Antibody Fv design against a putative acyl-CoA-binding protein

Target, a putative acyl-CoA-binding protein from Neoptera: MHVITLKEKFRWAAENVKNLKEKPNEDELLEIYALYKQAEFGDCNNPQPNFLDFIGIAKWLSWNSKKGLPSENAMEEYIKHTEAIVKKYGLKE

Starting Fv, with heavy and light chains each numbered sequentially: VH: QVQLVESGGNVVQPGRSLRLSCTASGFTSNASLMHWVRQAPDKGLEWVAIIFRNPRYKFYADSVKGRFTISRDNSKDTLYLQMNSLRAEDTAVYYCAKSDFDLDSDYGFGVWGQGTTVTVSS VL: DIQMTQSPSTLSASVGDRVTITCRASQSVYNNLAWYQQKPGKAPKLLIYKASTLQSGVPSRFSGSGSGTEFTLTISGLQPDDFATYYCQQTYLGYTFGQGTKVEIK

The predicted pose of the binder on its target:
Amino acid sequence: MHVITLKEKFRWAAENVKNLKEKPNEDELLEIYALYKQAEFGDCNNPQPNFLDFIGIAKWLSWNSKKGLPSENAMEEYIKHTEAIVKKYGLKE
Amino acid sequence: QVQLVESGGNVVQPGRSLRLSCTASGFTSNASLMHWVRQAPDKGLEWVAIIFRNPRYKFYADSVKGRFTISRDNSKDTLYLQMNSLRAEDTAVYYCAKSDFDLDSDYGFGVWGQGTTVTVSS
Amino acid sequence: DIQMTQSPSTLSASVGDRVTITCRASQSVYNNLAWYQQKPGKAPKLLIYKASTLQSGVPSRFSGSGSGTEFTLTISGLQPDDFATYYCQQTYLGYTFGQGTKVEIK
Repeated sequence: MHVITLKEKFRWAAENVKNLKEKPNEDELLEIYALYKQAEFGDCNNPQPNFLDFIGIAKWLSWNSKKGLPSENAMEEYIKHTEAIVKKYGLKE
Repeated sequence: QVQLVESGGNVVQPGRSLRLSCTASGFTSNASLMHWVRQAPDKGLEWVAIIFRNPRYKFYADSVKGRFTISRDNSKDTLYLQMNSLRAEDTAVYYCAKSDFDLDSDYGFGVWGQGTTVTVSS
Repeated sequence: DIQMTQSPSTLSASVGDRVTITCRASQSVYNNLAWYQQKPGKAPKLLIYKASTLQSGVPSRFSGSGSGTEFTLTISGLQPDDFATYYCQQTYLGYTFGQGTKVEIK
């Protein structure tokens, strides 16, 4: 009997959000982006993007808002948010 | 379908203020960015401002920074442009426009209102 | 800012003609380029985004090509409805429109 690991659930969540029937709103997209980056890479150490890269700035600010959140906690939050998104929008097929 | 209707255009003297509104119908909670774009008489198009659904993310063209404020009320599906310290060069038709949000790419402006005319003259 | 320069500024053509409009960026915008059509008294209409992707509902006689700094809008078999002003727009860093190209009846 195999117990599903946190990392396995995290990977499944990441695959599921690619297969949604509808695109999530900006807040939902930025939140799961930030949690994914925090889980995979830790705290953001990138410089702020060009001041005209508006989407890039929003992404950078969202990732920075997770500073100090440990990788496993970010994975747990990511799974929680993606499960809510899947329930709200549904999966294809 | 999403439809956008602007209002609030008027004739005003330099230095005065004006508030434009843009009401969306058929609007959804899906990812979308809202813009103001203006076109002076017999001139081209100039992007003015963008606002995300989360209004903390808003950005302006240099020509209007410090004078114009973009805002939105998501409960009313309404976009606003507060224009202060108006100048003759702000004279234009003002359009609201919508583009889709994607983390990896920026799409064109797929939906436009019919515009509202602002004239700044003494 | 990224400057966008269109050529020609005005173009005279007849129904059935193949029309080509070019747009040059002052630096690479990769494929972040859109094309719009505008008729007098009307809002612009999106034709093409990401340099070459046709917007839904736009006739297939419109096509876009290019990347980096050089882009082309082509209208194959010009129709009466196509006499208008056309704008390119970069969407890479901020938003900058070209000055427009007016397509007039010959």

All structures here are computed models, and the binding outcomes drawn from them are predictions rather than measurements.

Step 1. Heavy N54T/Y107A leaves predicted binding about level with the starting design, which remains the working design. In CDR-H2, T54 rests against target D27, which the asparagine only grazed, while CDR-H3 A107 gives up a faint contact with target K23. Heavy R53 also leaves target N25. These small changes may offset one another.

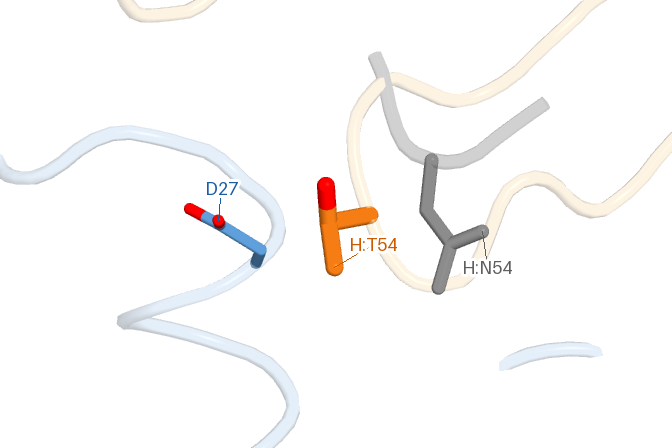
Heavy N54T beside target D27, with the old side chain gray, the new one orange and the target blue. Each close-up shows one of several predicted models, with close polar atoms joined by dashes; some don't hold up in repeat predictions, and the text doesn't count them.

Step 2. Note on heavy D102E/light G94V: predicted binding goes down sharply. Heavy E102 gains a salt bridge to target K23, but heavy L103 loses target L29. Light V94 keeps the backbone hydrogen bond to target L52 and adds packing against L52 and F54. The added contacts do not explain the drop; possibly this CDR-L3 position needs glycine's small size or backbone freedom.

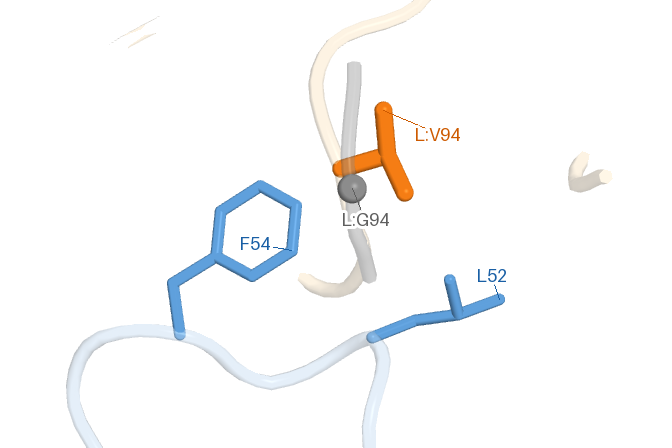
Light G94V with target L52 and F54.

Step 3. Computed affinity following heavy F59M/D104Y turns out lower. The CDR-H2 F59 ring spans target F54 and I57, whereas methionine reaches only F54. Heavy position 104 merely brushes target K59 with either side chain, so the lost hydrophobic coverage is the likelier cause.

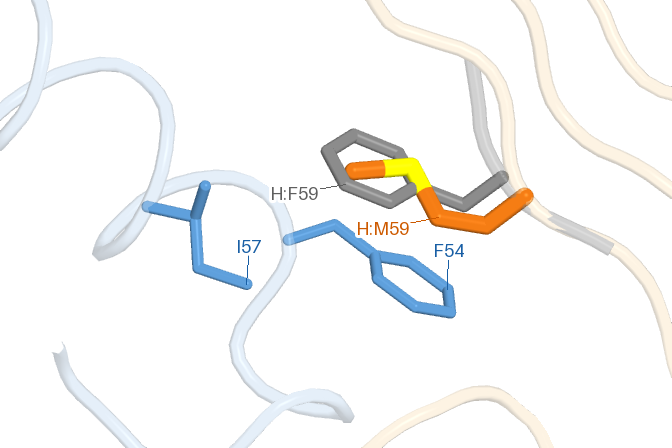
Heavy F59M with target F54 and I57.

Step 4. The heavy N30R/light Y95W variant's modeled binding underperforms the working design. In CDR-H1, R30 retains only target N25 from several glancing contacts. Light W95 still meets target F54 and heavy F52 gains target L30, but heavy I50 and D106 lose target F54 and I55, respectively. The larger ring may disturb the packing around F54.

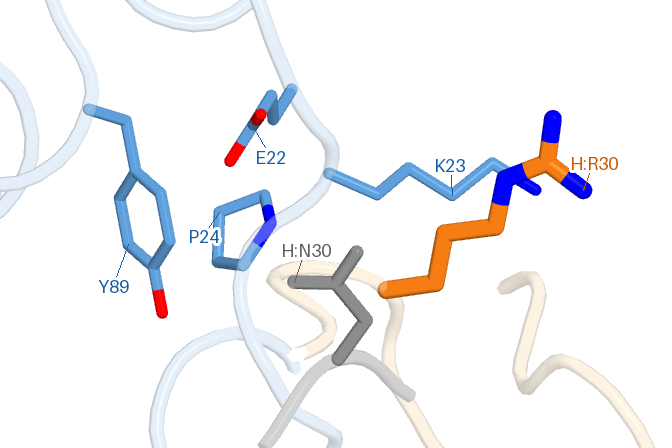
Heavy N30R near target E22, K23, P24 and Y89.

Step 5. For binding the target, heavy N30Y/light G94Y is predicted to be far inferior to the working design. Heavy Y30 only skims target N25 and Y89. Light Y94, like the earlier valine, keeps its backbone bond and lies against target L52 and F54, while heavy Y57 loses target L30 and its hydrogen bond to S62. A second large drop suggests that glycine matters, though neither step isolates it.

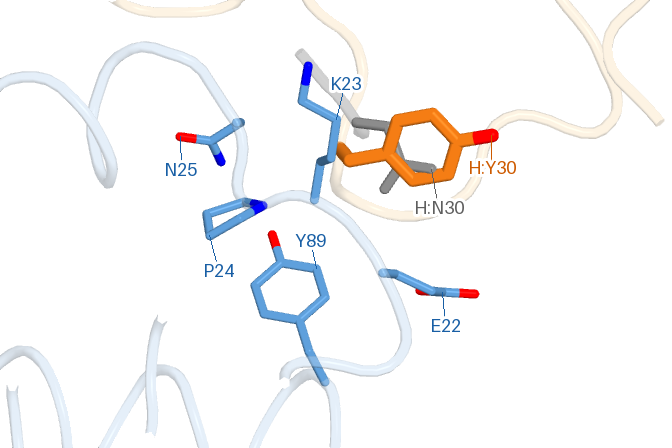
Heavy N30Y near target E22, K23, P24, N25 and Y89.

Step 6. Note on heavy I50M/F59L: expected binding falls steeply. Heavy M50 stays on target F54, and heavy L59 keeps F54 but trades target I57 for L52. Heavy Y57 again loses target L30 and S62, and heavy D106 leaves target I55. Both substitutions remain hydrophobic, so shape appears to count in this part of CDR-H2.

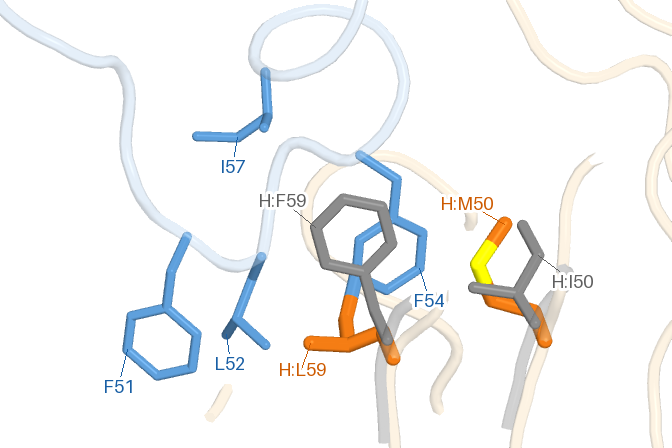
Heavy I50M/F59L with target F51, L52, F54 and I57.

Step 7. Predicted affinity after heavy S29Y/A31S is essentially unchanged. Heavy position 29 makes no lasting contact either way, and serine at 31 gives up alanine's packing against target K23 and N25. That CDR-H1 contact seems to contribute little.

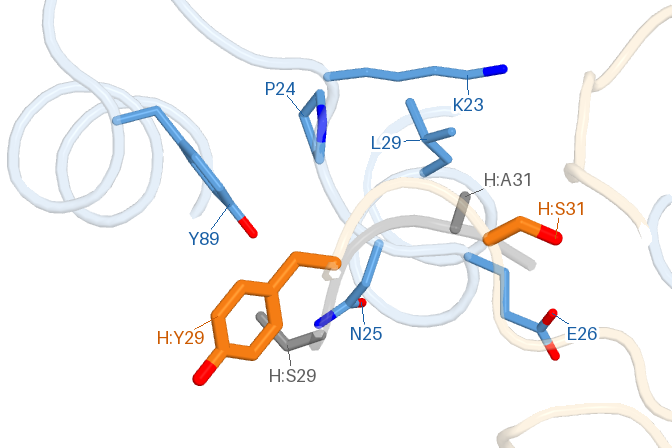
Heavy S29Y/A31S near target K23, P24, N25, E26, L29 and Y89.

Step 8. The heavy S32M/light L93I variant trails the working design in computed binding. Heavy M32 loses the backbone hydrogen bond that serine made to target E26. Light I93 holds target N50 and L52 but drops D53, perhaps because it branches closer to the backbone. Heavy Y57 also leaves target L30. Either substitution could be responsible.

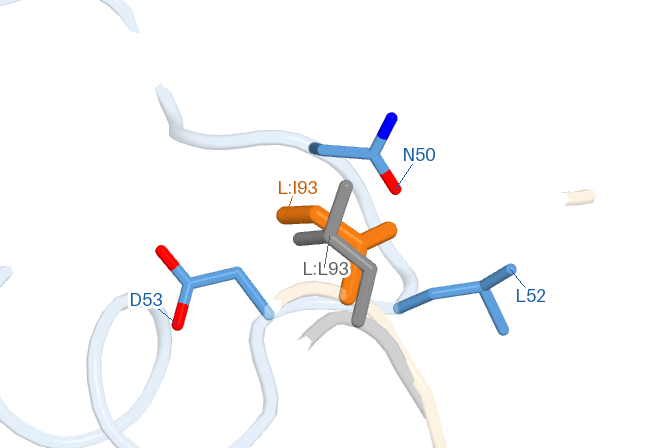
Light L93I with target N50, L52 and D53.

Step 9. Heavy F101Q/D106L is expected to bind about on par with the working design. In CDR-H3, Q101 keeps the backbone hydrogen bond to target K23 and contact with I55, but sheds the ring's packing against E26, L29 and L30. Heavy L106 meets target I55 as aspartate did, and heavy Y57 loses its bond to target S62. Heavy L103 picks up target L30, which may compensate.

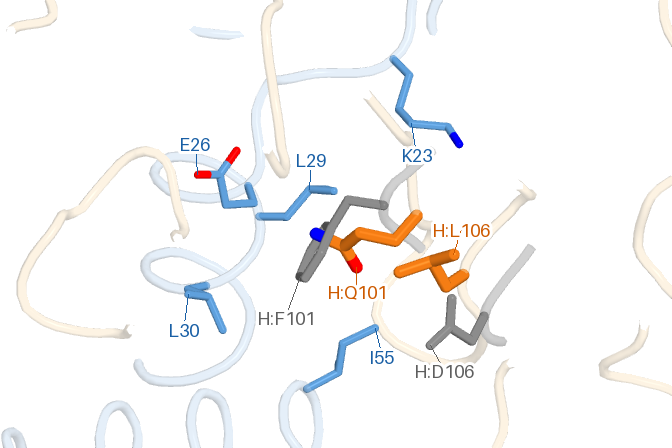
Heavy F101Q/D106L with target K23, E26, L29, L30 and I55.

Step 10. Note on heavy Y57M/D100E: predicted binding goes up, and this becomes the working design. Heavy D100 had no stable contact, but glutamate, one methylene longer, forms a salt bridge with target K23. Heavy M57 keeps target A58 and L61 while giving up L30 and the S62 hydrogen bond, and heavy D106 leaves target I55. The gain could come from the charge pair, the more flexible methionine or both.

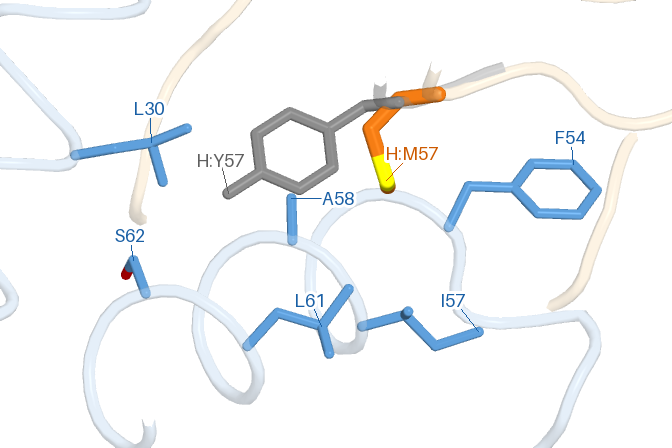
Heavy Y57M with target L30, F54, I57, A58, L61 and S62.

Step 11. Modeled affinity following heavy S32P/light Y95H turns out higher, and both substitutions are carried forward. Heavy S32 by now only grazes target E26, whereas proline fits against E26, D27 and L30 and may stiffen CDR-H1. Light H95 keeps tyrosine's contact with target F54. The Fv repositions: heavy L33 and H35 join in around target F54 and heavy F52 reaches target I57, while heavy N30 and A31 withdraw from the target's K23/N25 patch. Fuller enclosure of F54 plausibly helps, though neither substitution can be credited alone.

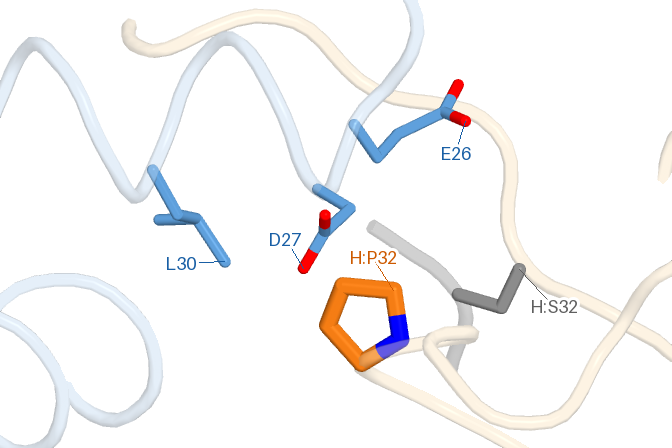
Heavy S32P with target E26, D27 and L30, the previous binder overlaid on the new pose.

Step 12. The heavy F101L/Y107N variant's predicted binding roughly parallels the working design, which is retained. Heavy L101 keeps the backbone bond to target K23, loses the one to E26 and exchanges L30 for L29. Heavy N107 lacks tyrosine's packing against target K23. As the pose moves, heavy P32 and L33 lose contacts, but heavy N30 gains hydrogen bonds to target E22 and K23, possibly balancing the losses.

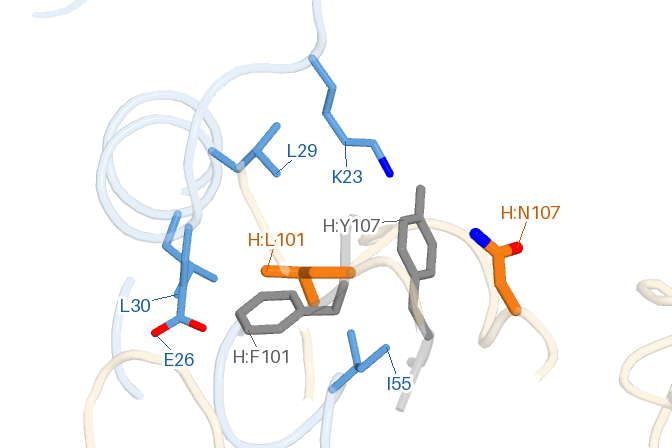
Heavy F101L/Y107N with target K23, E26, L29, L30 and I55.

Step 13. Heavy L33V/I50M is predicted to make the Fv a far poorer binder than the working design. The shorter heavy V33 no longer reaches target F54, and heavy H35 loses it too, although heavy M50 keeps that contact and heavy F59 gains it. The pocket around F54 probably fits less well. I50M now features in two large drops, each time with a partner.

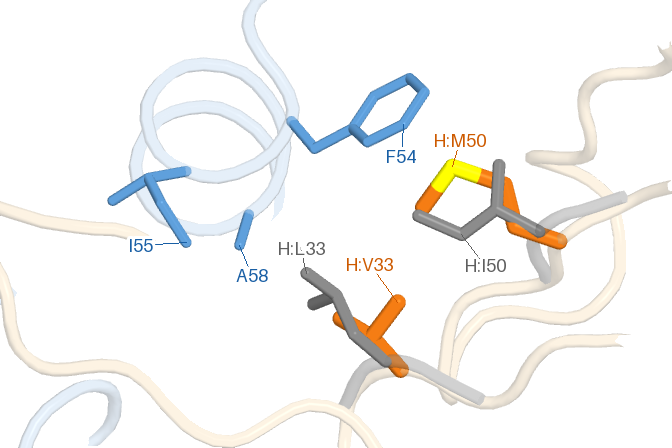
Heavy L33V/I50M with target F54, I55 and A58.

Step 14. Note on heavy F27N/F101E: computed binding drops heavily. Heavy E101 loses the backbone bonds to target K23 and E26 along with the ring's packing, and its charge may be repelled by E26. The pose changes, adding some CDR-H2 contacts but pulling heavy L33 and H35 off target F54. Heavy position 27 has no stable target contact either way, though removing its ring could unsettle CDR-H1.

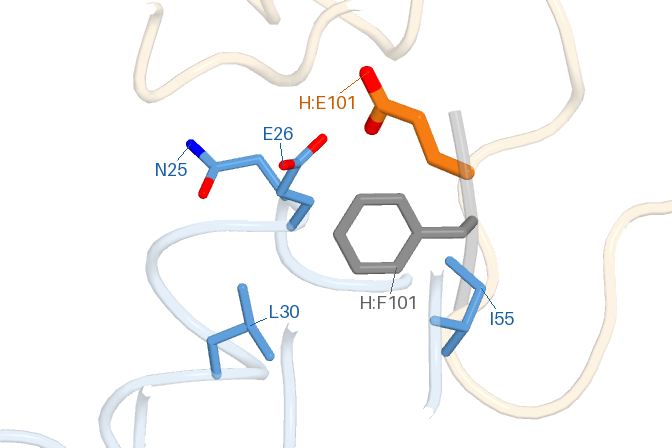
Heavy F101E with target N25, E26, L30 and I55.

Step 15. Expected affinity following heavy F101Y/S105W comes out lower. Heavy Y101 reproduces phenylalanine's contacts, and heavy W105, like serine, only brushes target I55. Heavy P32 loses target E26, but otherwise the contacts offer little explanation.

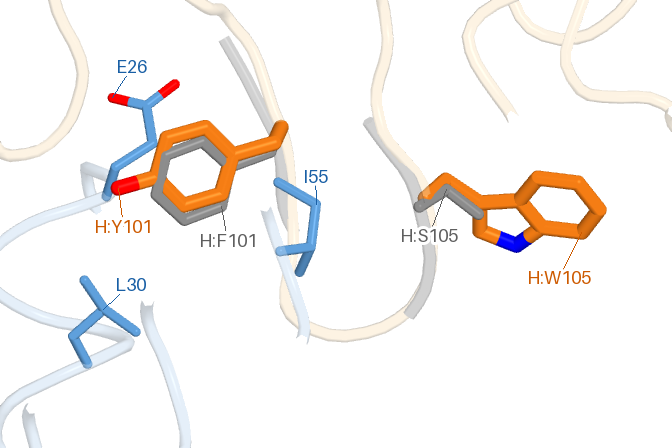
Heavy F101Y/S105W with target E26, L30 and I55.

The best design overall carries heavy S32P/Y57M/D100E and light Y95H. It is predicted to bind far better than the start, with a confidently modeled interface.

Final design: VH: QVQLVESGGNVVQPGRSLRLSCTASGFTSNAPLMHWVRQAPDKGLEWVAIIFRNPRMKFYADSVKGRFTISRDNSKDTLYLQMNSLRAEDTAVYYCAKSEFDLDSDYGFGVWGQGTTVTVSS VL: DIQMTQSPSTLSASVGDRVTITCRASQSVYNNLAWYQQKPGKAPKLLIYKASTLQSGVPSRFSGSGSGTEFTLTISGLQPDDFATYYCQQTYLGHTFGQGTKVEIK

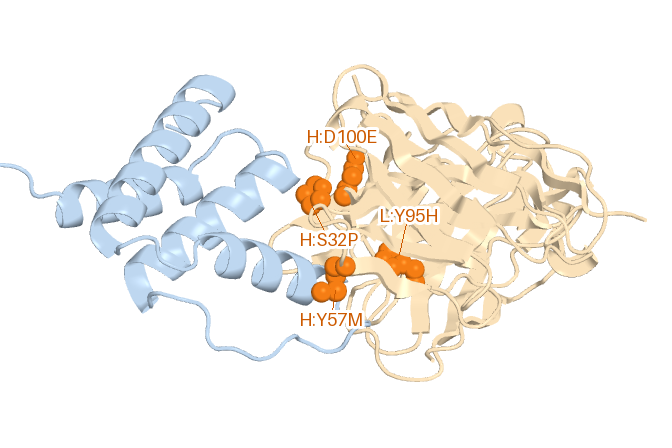
The final complex, with the target pale blue, the binder pale orange and side chains that differ from the start as orange spheres.

The predictions favor a closely fitted pocket around target F54, built from heavy L33, H35, W47, I50 and F52 with light H95. Beside it, hydrophobic heavy F52, M57 and F59 together cover target I57, A58 and L61. The adjoining target loop is held by light L93 and by light G94, whose backbone hydrogen bonds to target L52.

Along the target helix bearing E26, D27 and L30, the models favor compact heavy P32, with basic heavy K98 and R53 pairing with E26 and D27. Heavy L103 packs against target L29, Y33 and K59. Heavy position 101 appears to suit an uncharged residue that keeps the backbone bond to target K23: phenylalanine is retained, and glutamine and leucine are tolerated in the pairs tried. Heavy E100 stays, although its salt bridge is absent from the final model.

The predictions disfavor variants that add a side chain at light 94, put tryptophan at light 95, reshape heavy 33, 50 or 59, or place an acid at heavy 101. Each of these cautions is inferred from paired substitutions.